# Substitutions in an antibody Fv directed at a BrnT family toxin

The starting design is an antibody Fv modelled against a BrnT family toxin. All structures and outcomes described here are computed predictions, not laboratory measurements.

Target sequence: MKREILIEWDRKSSDHIYRHNISEKEVENVVNGRILIRNTSRKEEKLKEVIGESYERILFIVLKLYGNRYKVITARDATRAEKRLYMKRGK

Starting design: VH: QVQLVQSGAEVKKPGASVKVSCKAFGYTFTGHGLHWVRQAPGQGLEWVGWIQPKDGYTNYAQKFQGRVTMTRDTSISTAYMELSRLRSDDTAVYYCARVSRTENGLDIWGQGTMVTVSS VL: DIQMTQSPSSVSASVGDRVTIACRASESVYFLLNWYQQRPGKAPQLLIYAASGLQSGVPSRFSGSGSGTDFTLTINSLQPEDFATYYCQQFFDTPLTFGGGTKLEIK

Computed backbone of the complex, before any changes:
């Protein structure tokens, strides 16, 4: 059963991902597709790390839960190591 | 090799404008954001703004809004920063720097362009 | 704007020493904090990204730590080439502000 990740966009998050040549649509494609999810060990921040694909582009996205929606803290292209982890599907 | 090469030093009078160029080599110019950072003599680093080369989107620090214009020509992999209505406190080295796609930092810097504003 | 405060503004040390440099943000920048090294007359160079990631080609004697508002750069066993100025920069929200710098000088 697939858990829905609903994103609330604001100026900060939109501007941030755009600095990395990433669109809101690409992030939406990732979170609505097959993803590898990890929670961070940072207890106070409660960040969720997401690795997923938009077409042939693999992204690394960090989300924070805000009420019943998530805000994007950062997004970037996945590193070679993160791509390997995603492809293994050890999730 | 990946590098950013900037235009030469400029000497200007107050009230003039300056346009600094930054040419990219060895990487896909439109795949990385390009930032401009300045440093007055003996001072720290100050972020001026950035441009998205693929579509020309820009964002400037508030103190430069209305005086700075960043542009690019993707056919020659070159970005430009123009600063108008120059004053003596605009004297600085101006750097261009690209954003890493996977490291969230400015990983390649130009050599810097000294702009001197004096009467 | 997010204010970045570095301390100390300068430090005098000897080859072989261990040095720590602090950077504090006025609000959380999560882990989106970079460190740069600038040698006299040269452009800055990326040392540390995302608080603790070591940029390619940077010696392992450099390390970064912290999250939220408090960050440190540590240099173990200083070498002659490490005498330079170090800047932190938050990469969370525009303007992408730098700390005031820390000048590391030979004792």
């Amino acid at each position: 059963m697939k858990r829905e990740i609903l994103i609330e966009w604001d100026r900060k998050s939109s501007d941030h991902i755009y600095r990395h040549n990433i669109s809101e649509k690409e992030v939406e494609n990732v979170v609505n597709g097959r993803i590898l999810i990890r929670n961070t060990s940072r207890k106070e921040e409660k960040l969720k790390e997401v690795i997923g694909e938009s077409y042939e582009r693999i992204l690394f996205i960090v989300l924070k839960l805000y009420g019943n929606r998530y805000k994007v803290i950062t997004a970037r292209d996945a590193t070679r190591a993160e791509k390997r982890l995603y492809m293994k599907r050890g999730k | 090799q990946v590098q950013l090469v900037q235009s030469g030093a400029e000497v200007k009078k107050p009230g003039a404008s300056v346009k600094v160029s930054c040419k990219a080599f060895g990487y896909t110019f439109t795949g990385h954001g390009l930032h401009w950072v300045r440093q007055a003599p003996g001072q720290g680093l100050e972020w001026v703004g950035w441009i998205q080369p693929k579509d020309g989107y820009t964002n400037y620090a508030q103190k430069f809004q209305g005086r700075v214009t960043m542009t690019r020509d993707t056919s020659i992999s070159t970005a430009y920063m123009e600063l108008s209505r120059l004053r003596s406190d605009d004297t600085a080295v101006y750097y261009c720097a690209r954003v890493s796609r996977t490291e969230n930092g400015l990983d390649i810097w130009g050599q810097g362009t000294m702009v001197t504003v004096s009467s | 704007d997010i204010q970045m405060t570095q301390s100390p503004s300068s430090v005098s040390a000897s080859v072989g020493d261990r040095v720590t440099i602090a950077c504090r943000a006025s609000e959380s920048v999560y882990f989106l904090l970079n460190w740069y090294q600038q040698r006299p007359g040269k452009a800055p160079q990326l040392l540390i990204y995302a608080a603790s990631g070591l940029q390619s080609g940077v010696p392992s004697r450099f390390s970064g730590s912290g999250s939220g508002t408090d960050f440190t750069l540590t240099i173990n066993s200083l070498q002659p080439e490490d005498f330079a100025t170090y800047y932190c920069q938050q990469f969370f929200d525009t303007p992408l502000t730098f700390g005031g710098g820390t000048k590391l000088e030979i004792k």

Numbering runs sequentially along each chain, and antibody residues are marked heavy or light.

The Fv closes around a target helix, with heavy W50, Q52, D55 and Y57 surrounding target Y18, and CDR-L3 meeting target K12, H16, R19 and H20. Light Y30, F31 and L32 cover a strand surface that includes target L47, V62, I73 and T74. CDR-H3 spans the two regions, reaching target H20 and D77.

## Light L32P

Light L32, in CDR-L1, rests against target T74. Replacing it with proline is expected to reduce affinity. The proline only grazes target H16 and T74, and probably fills the space less well while constraining the loop. The starting design remains the baseline.

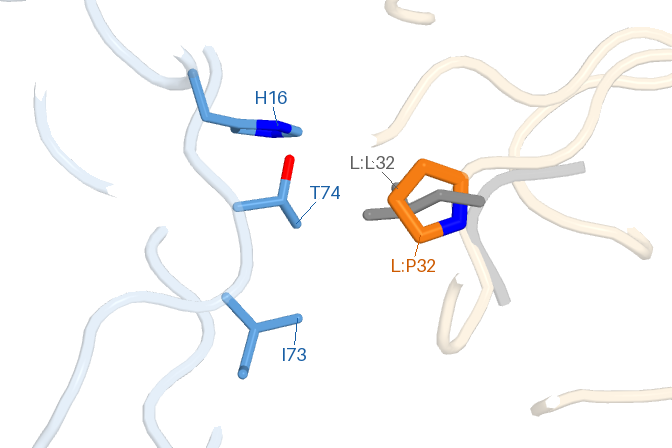
Light L32P beside target H16, I73 and T74, with the old side chain gray, the new one orange and target residues blue. Only one of the repeated predictions is pictured each time, with dashes for its possible hydrogen bonds; the discussion ignores those that don't recur across predictions.

## Heavy N104D

Heavy N104, in CDR-H3, hydrogen-bonds to target H20 and T74 and lies against H20 and R76. Aspartate is predicted to be neutral. It keeps both hydrogen bonds but loses the packing, while backbone hydrogen bonds appear elsewhere. Its similar shape apparently suffices in this setting, and the baseline is unchanged.

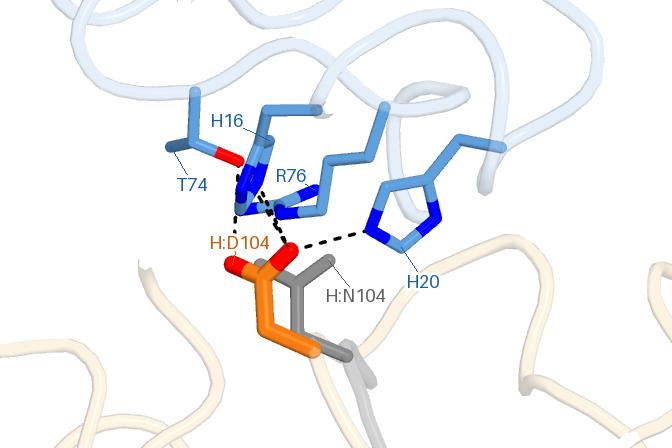
Heavy N104D with target H20, T74 and R76.

## Light Y30F

Light Y30 lies across target E45, L47, K64 and I73, and phenylalanine removes only its hydroxyl. Predicted binding stays about the same. The ring keeps all these neighbours except L47, suggesting that the hydroxyl contributes little. Tyrosine is retained.

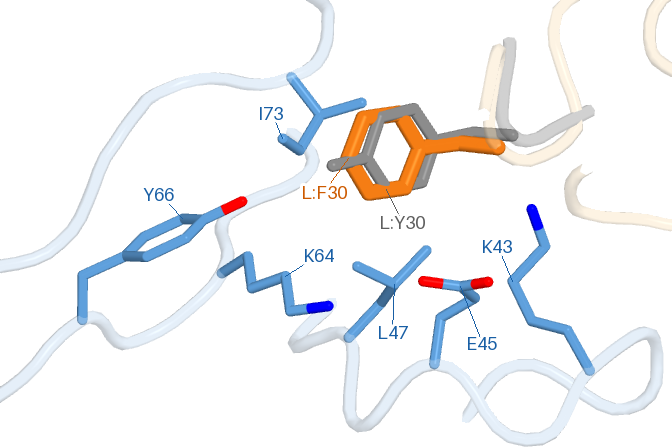
Light Y30F with target E45, L47, K64 and I73.

## Heavy H35I

Heavy H35, in CDR-H1, has no persistent contact with the target. Isoleucine here is predicted to improve binding, and this design becomes the baseline.

The isoleucine makes no persistent contact either. Elsewhere, heavy W50 gains a hydrogen bond and packing with target D15, and heavy D55 settles against target Y18, while some packing on target R19 and H20 is lost. The effect may be an indirect reshaping of the binding site.

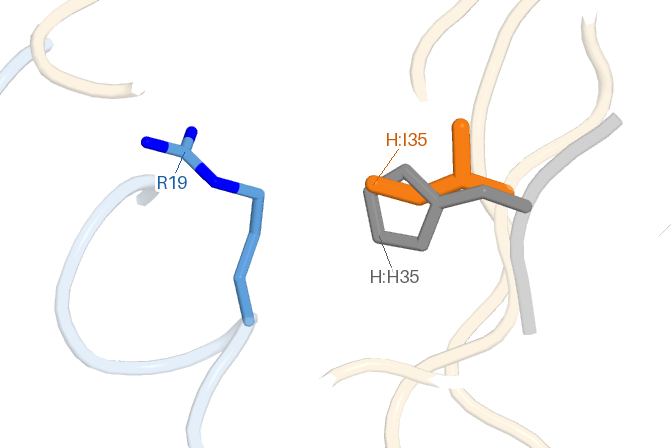
Heavy H35I with target R19.

## Heavy R101G + light Y30M

Heavy R101 forms a salt bridge and a backbone hydrogen bond with target D77, while sitting near the like charge of target R57. Light Y30 touches target L47, K64 and I73. Changing them to glycine and methionine, respectively, is predicted to be deleterious.

Glycine keeps only the backbone bond, and methionine reaches only target I73. The lost salt bridge, a looser loop or reduced packing could each be responsible. Neither substitution is kept.

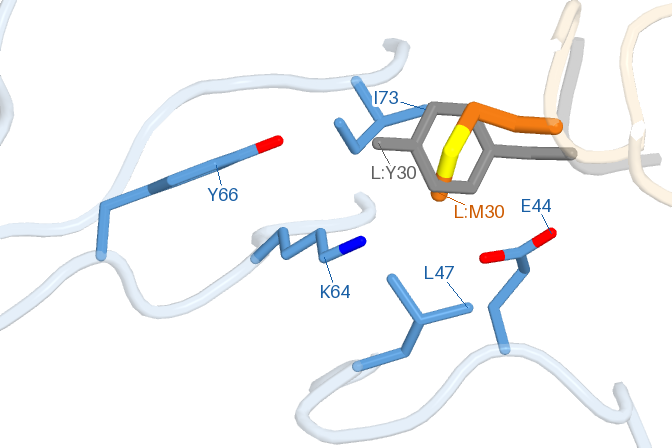
Light Y30M with target L47, K64 and I73.

## Heavy G33S + light F91Y

Heavy G33 scarcely reaches target R19. Light F91 leans on target H20, and its backbone hydrogen-bonds to target H16 and R19. Serine and tyrosine at these positions are together expected to enhance affinity, and both enter the baseline.

The serine contacts target R19 and hydrogen-bonds to its backbone. The tyrosine nestles among target H16, R19 and H20, adding a hydrogen bond to H20. Hydroxyl groups plausibly suit this polar end of the helix, although the two contributions cannot be separated.

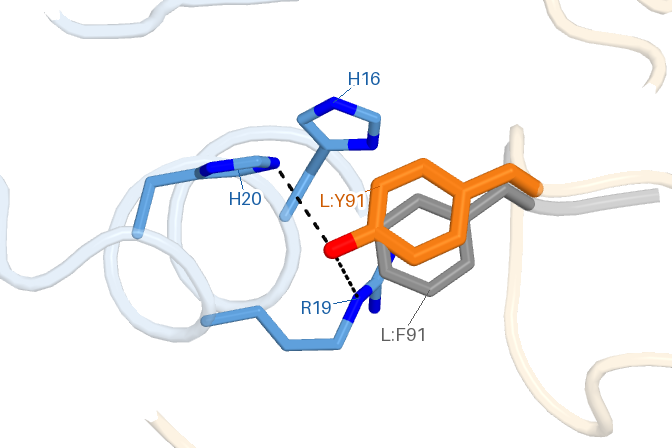
Light F91Y with target H16, R19 and H20.

## Light F31D

The ring of light F31 covers target R42, L47, V62 and T74. With aspartate in its place, the design is far less likely to bind, by the model. The new residue holds no lasting contact, and CDR-L3 loses contacts with target H16 and R19. A short, charged group is probably a poor match for the leucine and valine of this patch, even with an arginine nearby. Phenylalanine stays.

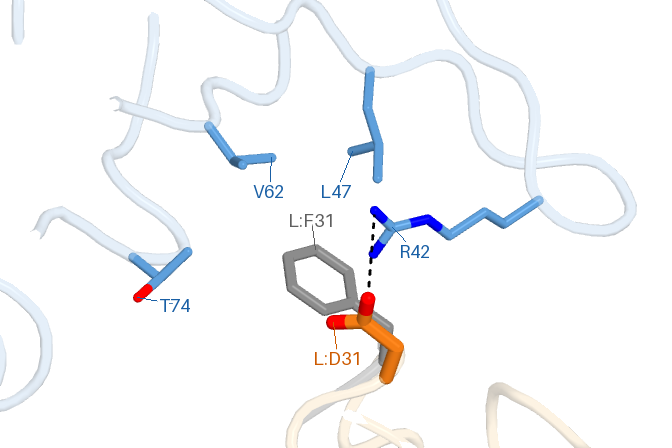
Light F31D with target R42, L47, V62 and T74.

## Light L96E

Light L96, in CDR-L3, sits against target R19. Glutamate is predicted to be beneficial and joins the baseline.

It preserves the packing and adds a salt bridge to that arginine. Heavy V99 and the backbone of heavy N104 also engage target R19, though some backbone hydrogen bonds elsewhere disappear. The likely advantage is that glutamate's methylene groups maintain contact while its carboxylate pairs with a charge that leucine cannot complement.

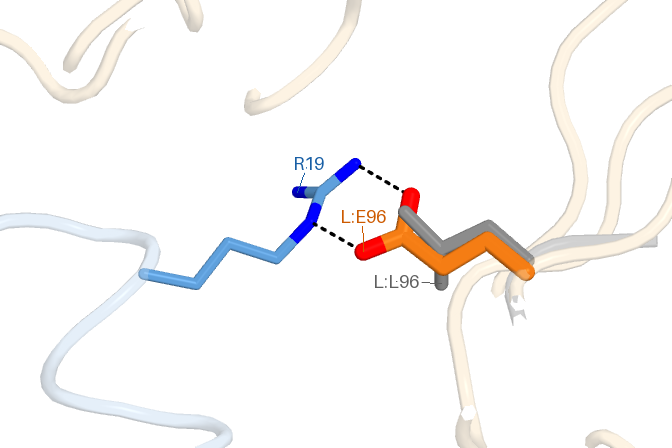
Light L96E with target R19.

## Heavy K54L

Heavy K54, in CDR-H2, only brushes target Y18 and N21. Leucine leaves expected affinity essentially unchanged. Its contact with the same residues is just as faint, so the position seems too peripheral for this loss of charge to matter. The baseline keeps lysine.

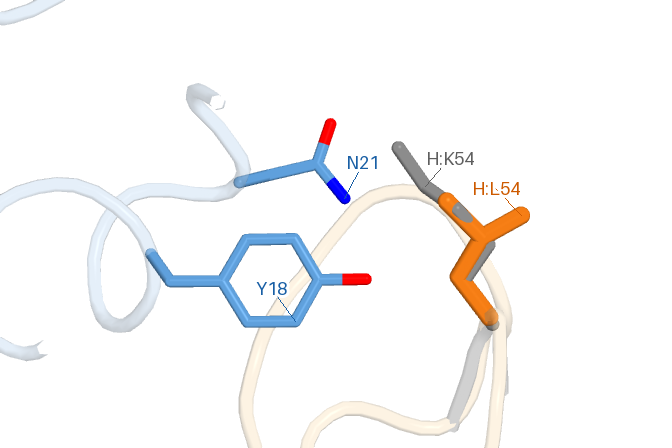
Heavy K54L with target Y18 and N21.

## Heavy N104D on the current baseline

Heavy N104 now touches and hydrogen-bonds to target H20, and its backbone bonds to target R19. In this setting aspartate is predicted to impair binding, so asparagine stays.

Aspartate keeps those contacts and adds target R76, but heavy W50 loses target D15 and heavy Q52 loses its bond to target N21. Perhaps another acid near target R19 is less welcome once light E96 is present. A substitution that is neutral in one background need not be neutral in another.

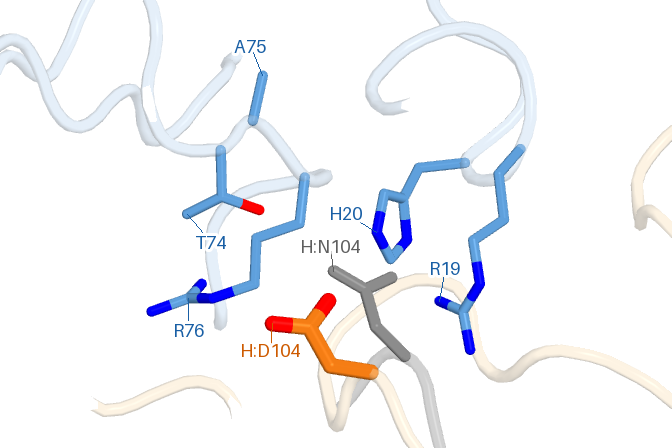
Heavy N104D with target R19, H20 and R76.

## Heavy T102V

Heavy T102, in CDR-H3, lies against target D77 and T79. Valine, which trades its hydroxyl for a methyl group, is predicted to be neutral. Both contacts persist, suggesting that shape matters more here than polarity. The substitution is not carried forward.

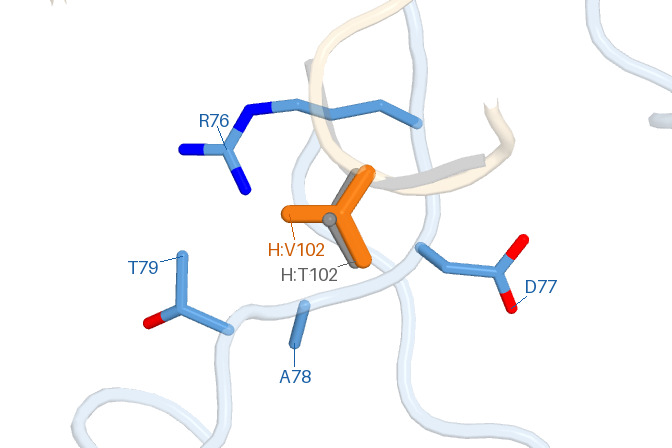
Heavy T102V with target D77 and T79.

## Heavy I35H + light Y91F

This design restores two starting residues. Heavy I35 lies at the fringe of target R19, while light Y91 contacts target H16, R19 and H20. The double reversion is expected to reduce affinity, and the baseline stands.

Histidine remains marginal to the interface, and phenylalanine contacts only target R19. The result agrees with the earlier predicted gain from heavy I35, but does not isolate the value of the tyrosine hydroxyl.

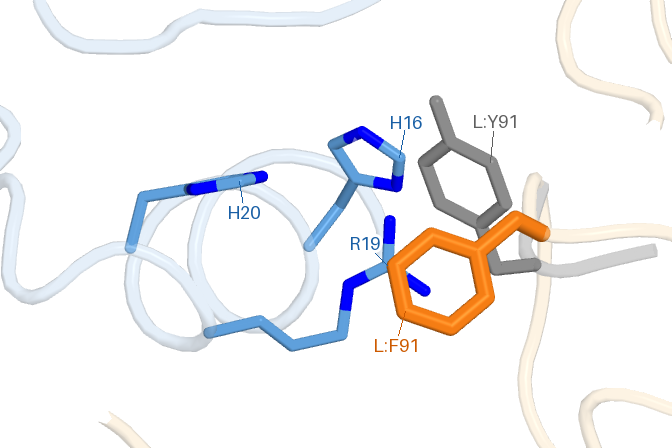
Light Y91F with target H16, R19 and H20.

## Light Y30Q

Light Y30 rests on target L47, K64 and I73 and now hydrogen-bonds to K64. With glutamine, the design is about as likely to bind, by the model. Glutamine merely skims these residues and target E45, so the ring's contacts appear to be worth less than their extent suggests. Tyrosine remains in the baseline.

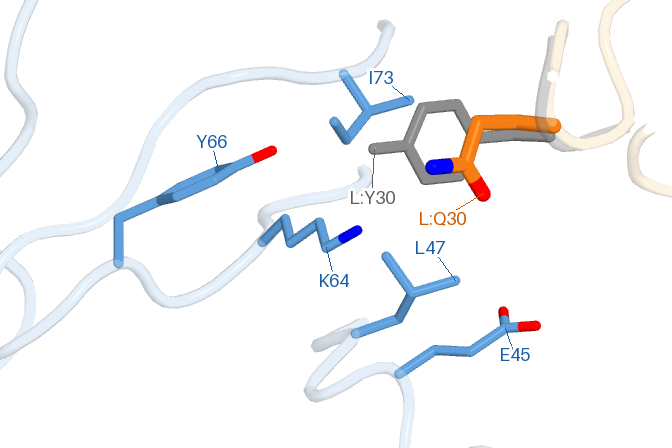
Light Y30Q with target E45, L47, K64 and I73.

## Heavy Y57V

Heavy Y57, in CDR-H2, touches target D15 and Y18 and hydrogen-bonds to D15. Valine makes little difference to predicted binding and is not adopted. It retains only the contact with target Y18. The lost hydrogen bond may offer little advantage over bonds to water.

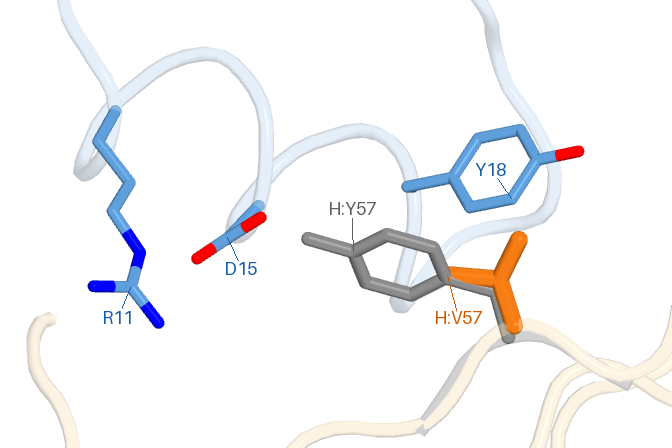
Heavy Y57V with target D15 and Y18.

## Heavy W50Q + heavy V99R

Heavy W50 spans target D15, Y18 and R19, and heavy V99 flanks that same arginine. Introducing glutamine and arginine, respectively, is predicted to impair binding.

Glutamine touches only target R19. The new arginine contacts target H20 and bonds to the backbone of target R19, but brings a positive charge close to that residue's own. Lost aromatic surface, repulsion or both could explain the result. The baseline takes neither substitution.

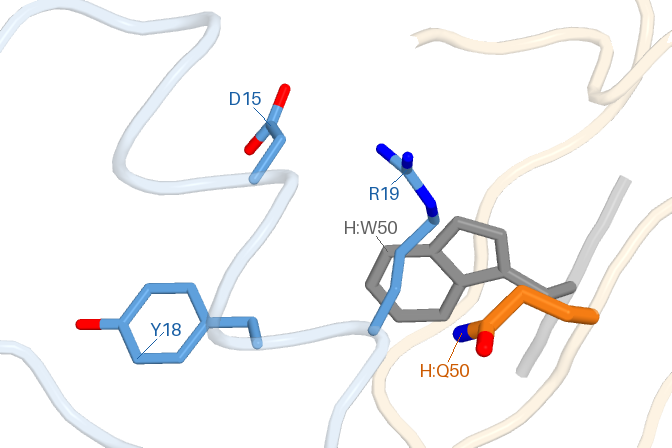
Heavy W50Q with target D15, Y18 and R19.

## Heavy Q52H

Heavy Q52 lies against target Y18 and hydrogen-bonds to its backbone and to target N21. No appreciable change in affinity is expected with histidine. It gives up the backbone bond but touches both residues and still bonds to N21, as heavy K54 now does too. These exchanges may balance out, and glutamine is kept.

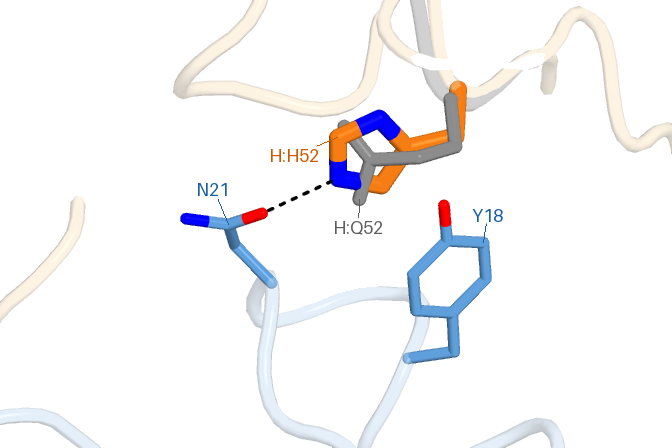
Heavy Q52H with target Y18 and N21.

## Heavy V99W

Heavy V99, at the base of CDR-H3, contacts target R19. Tryptophan is predicted to be deleterious, so valine stays.

The indole touches target R19 and H20 and hydrogen-bonds to H20, but other heavy-chain residues lose contacts with target D15, N21 and T79. Its bulk may displace neighbouring loops, a cost that could also apply to arginine here.

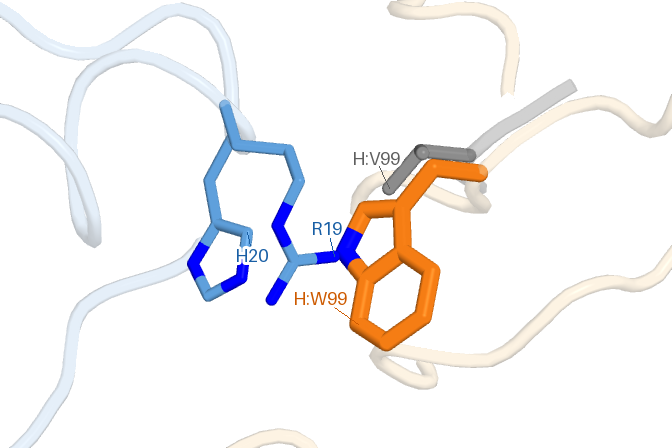
Heavy V99W with target R19 and H20.

## Heavy Q52N

Heavy Q52 links the backbone of target Y18 with target N21, and asparagine shortens it by one methylene group. The substitution is predicted to be neutral and is not kept. The interactions with target Y18 survive while the bond to N21 is lost. Together with the histidine result, this suggests that neither hydrogen bond is individually essential.

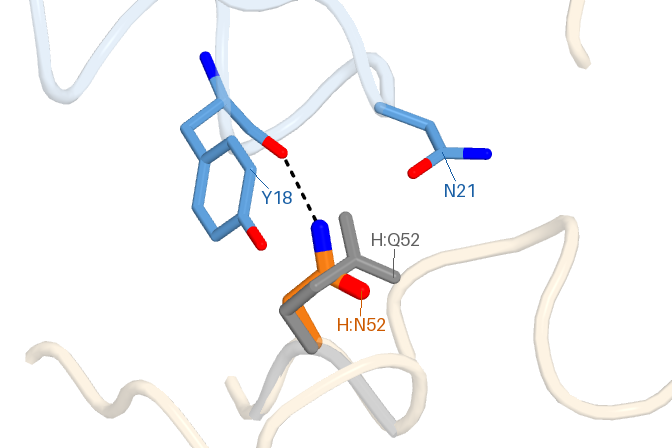
Heavy Q52N with target Y18 and N21.

## Heavy G33S + heavy H35I + light F91Y + light L96E

The best design carries these four substitutions. By the model, it is far more likely to bind than the starting design, and its interface is predicted with confidence.

Final design: VH: QVQLVQSGAEVKKPGASVKVSCKAFGYTFTGHSLIWVRQAPGQGLEWVGWIQPKDGYTNYAQKFQGRVTMTRDTSISTAYMELSRLRSDDTAVYYCARVSRTENGLDIWGQGTMVTVSS VL: DIQMTQSPSSVSASVGDRVTIACRASESVYFLLNWYQQRPGKAPQLLIYAASGLQSGVPSRFSGSGSGTDFTLTINSLQPEDFATYYCQQYFDTPETFGGGTKLEIK

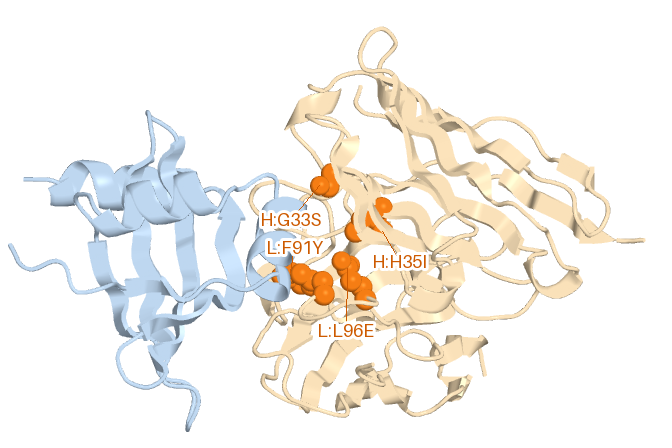
The final complex, with the target pale blue, the binder pale orange and side chains that differ from the start as orange spheres.

## What this target wants from a binder

The predictions favor a close-fitting, partly polar pocket around target R19 and H20. Light E96 supplies the countercharge, heavy S33 and light Y91 are favored as a hydroxyl-bearing pair, and heavy N104 offers a neutral amide. Hydrophobic isoleucine at heavy 35 seems to help indirectly. Heavy W50 covers the helix, although its contribution is not isolated.

On the strands, the predictions favor nonpolar side chains at light 31 and 32, against target V62 and T74. Heavy R101 pairs with target D77 and is prudent to keep, though it is never changed alone. Light 30 and heavy 52, 54, 57 and 102 tolerate the single substitutions tried, without predicted gain.

The predictions argue most strongly against an acid at light 31. They also disfavor proline at light 32, a bulky residue at heavy 99, and aspartate at heavy 104 in the remodelled pocket. Negative charge is favored where it directly meets target R19 and preserves the existing packing.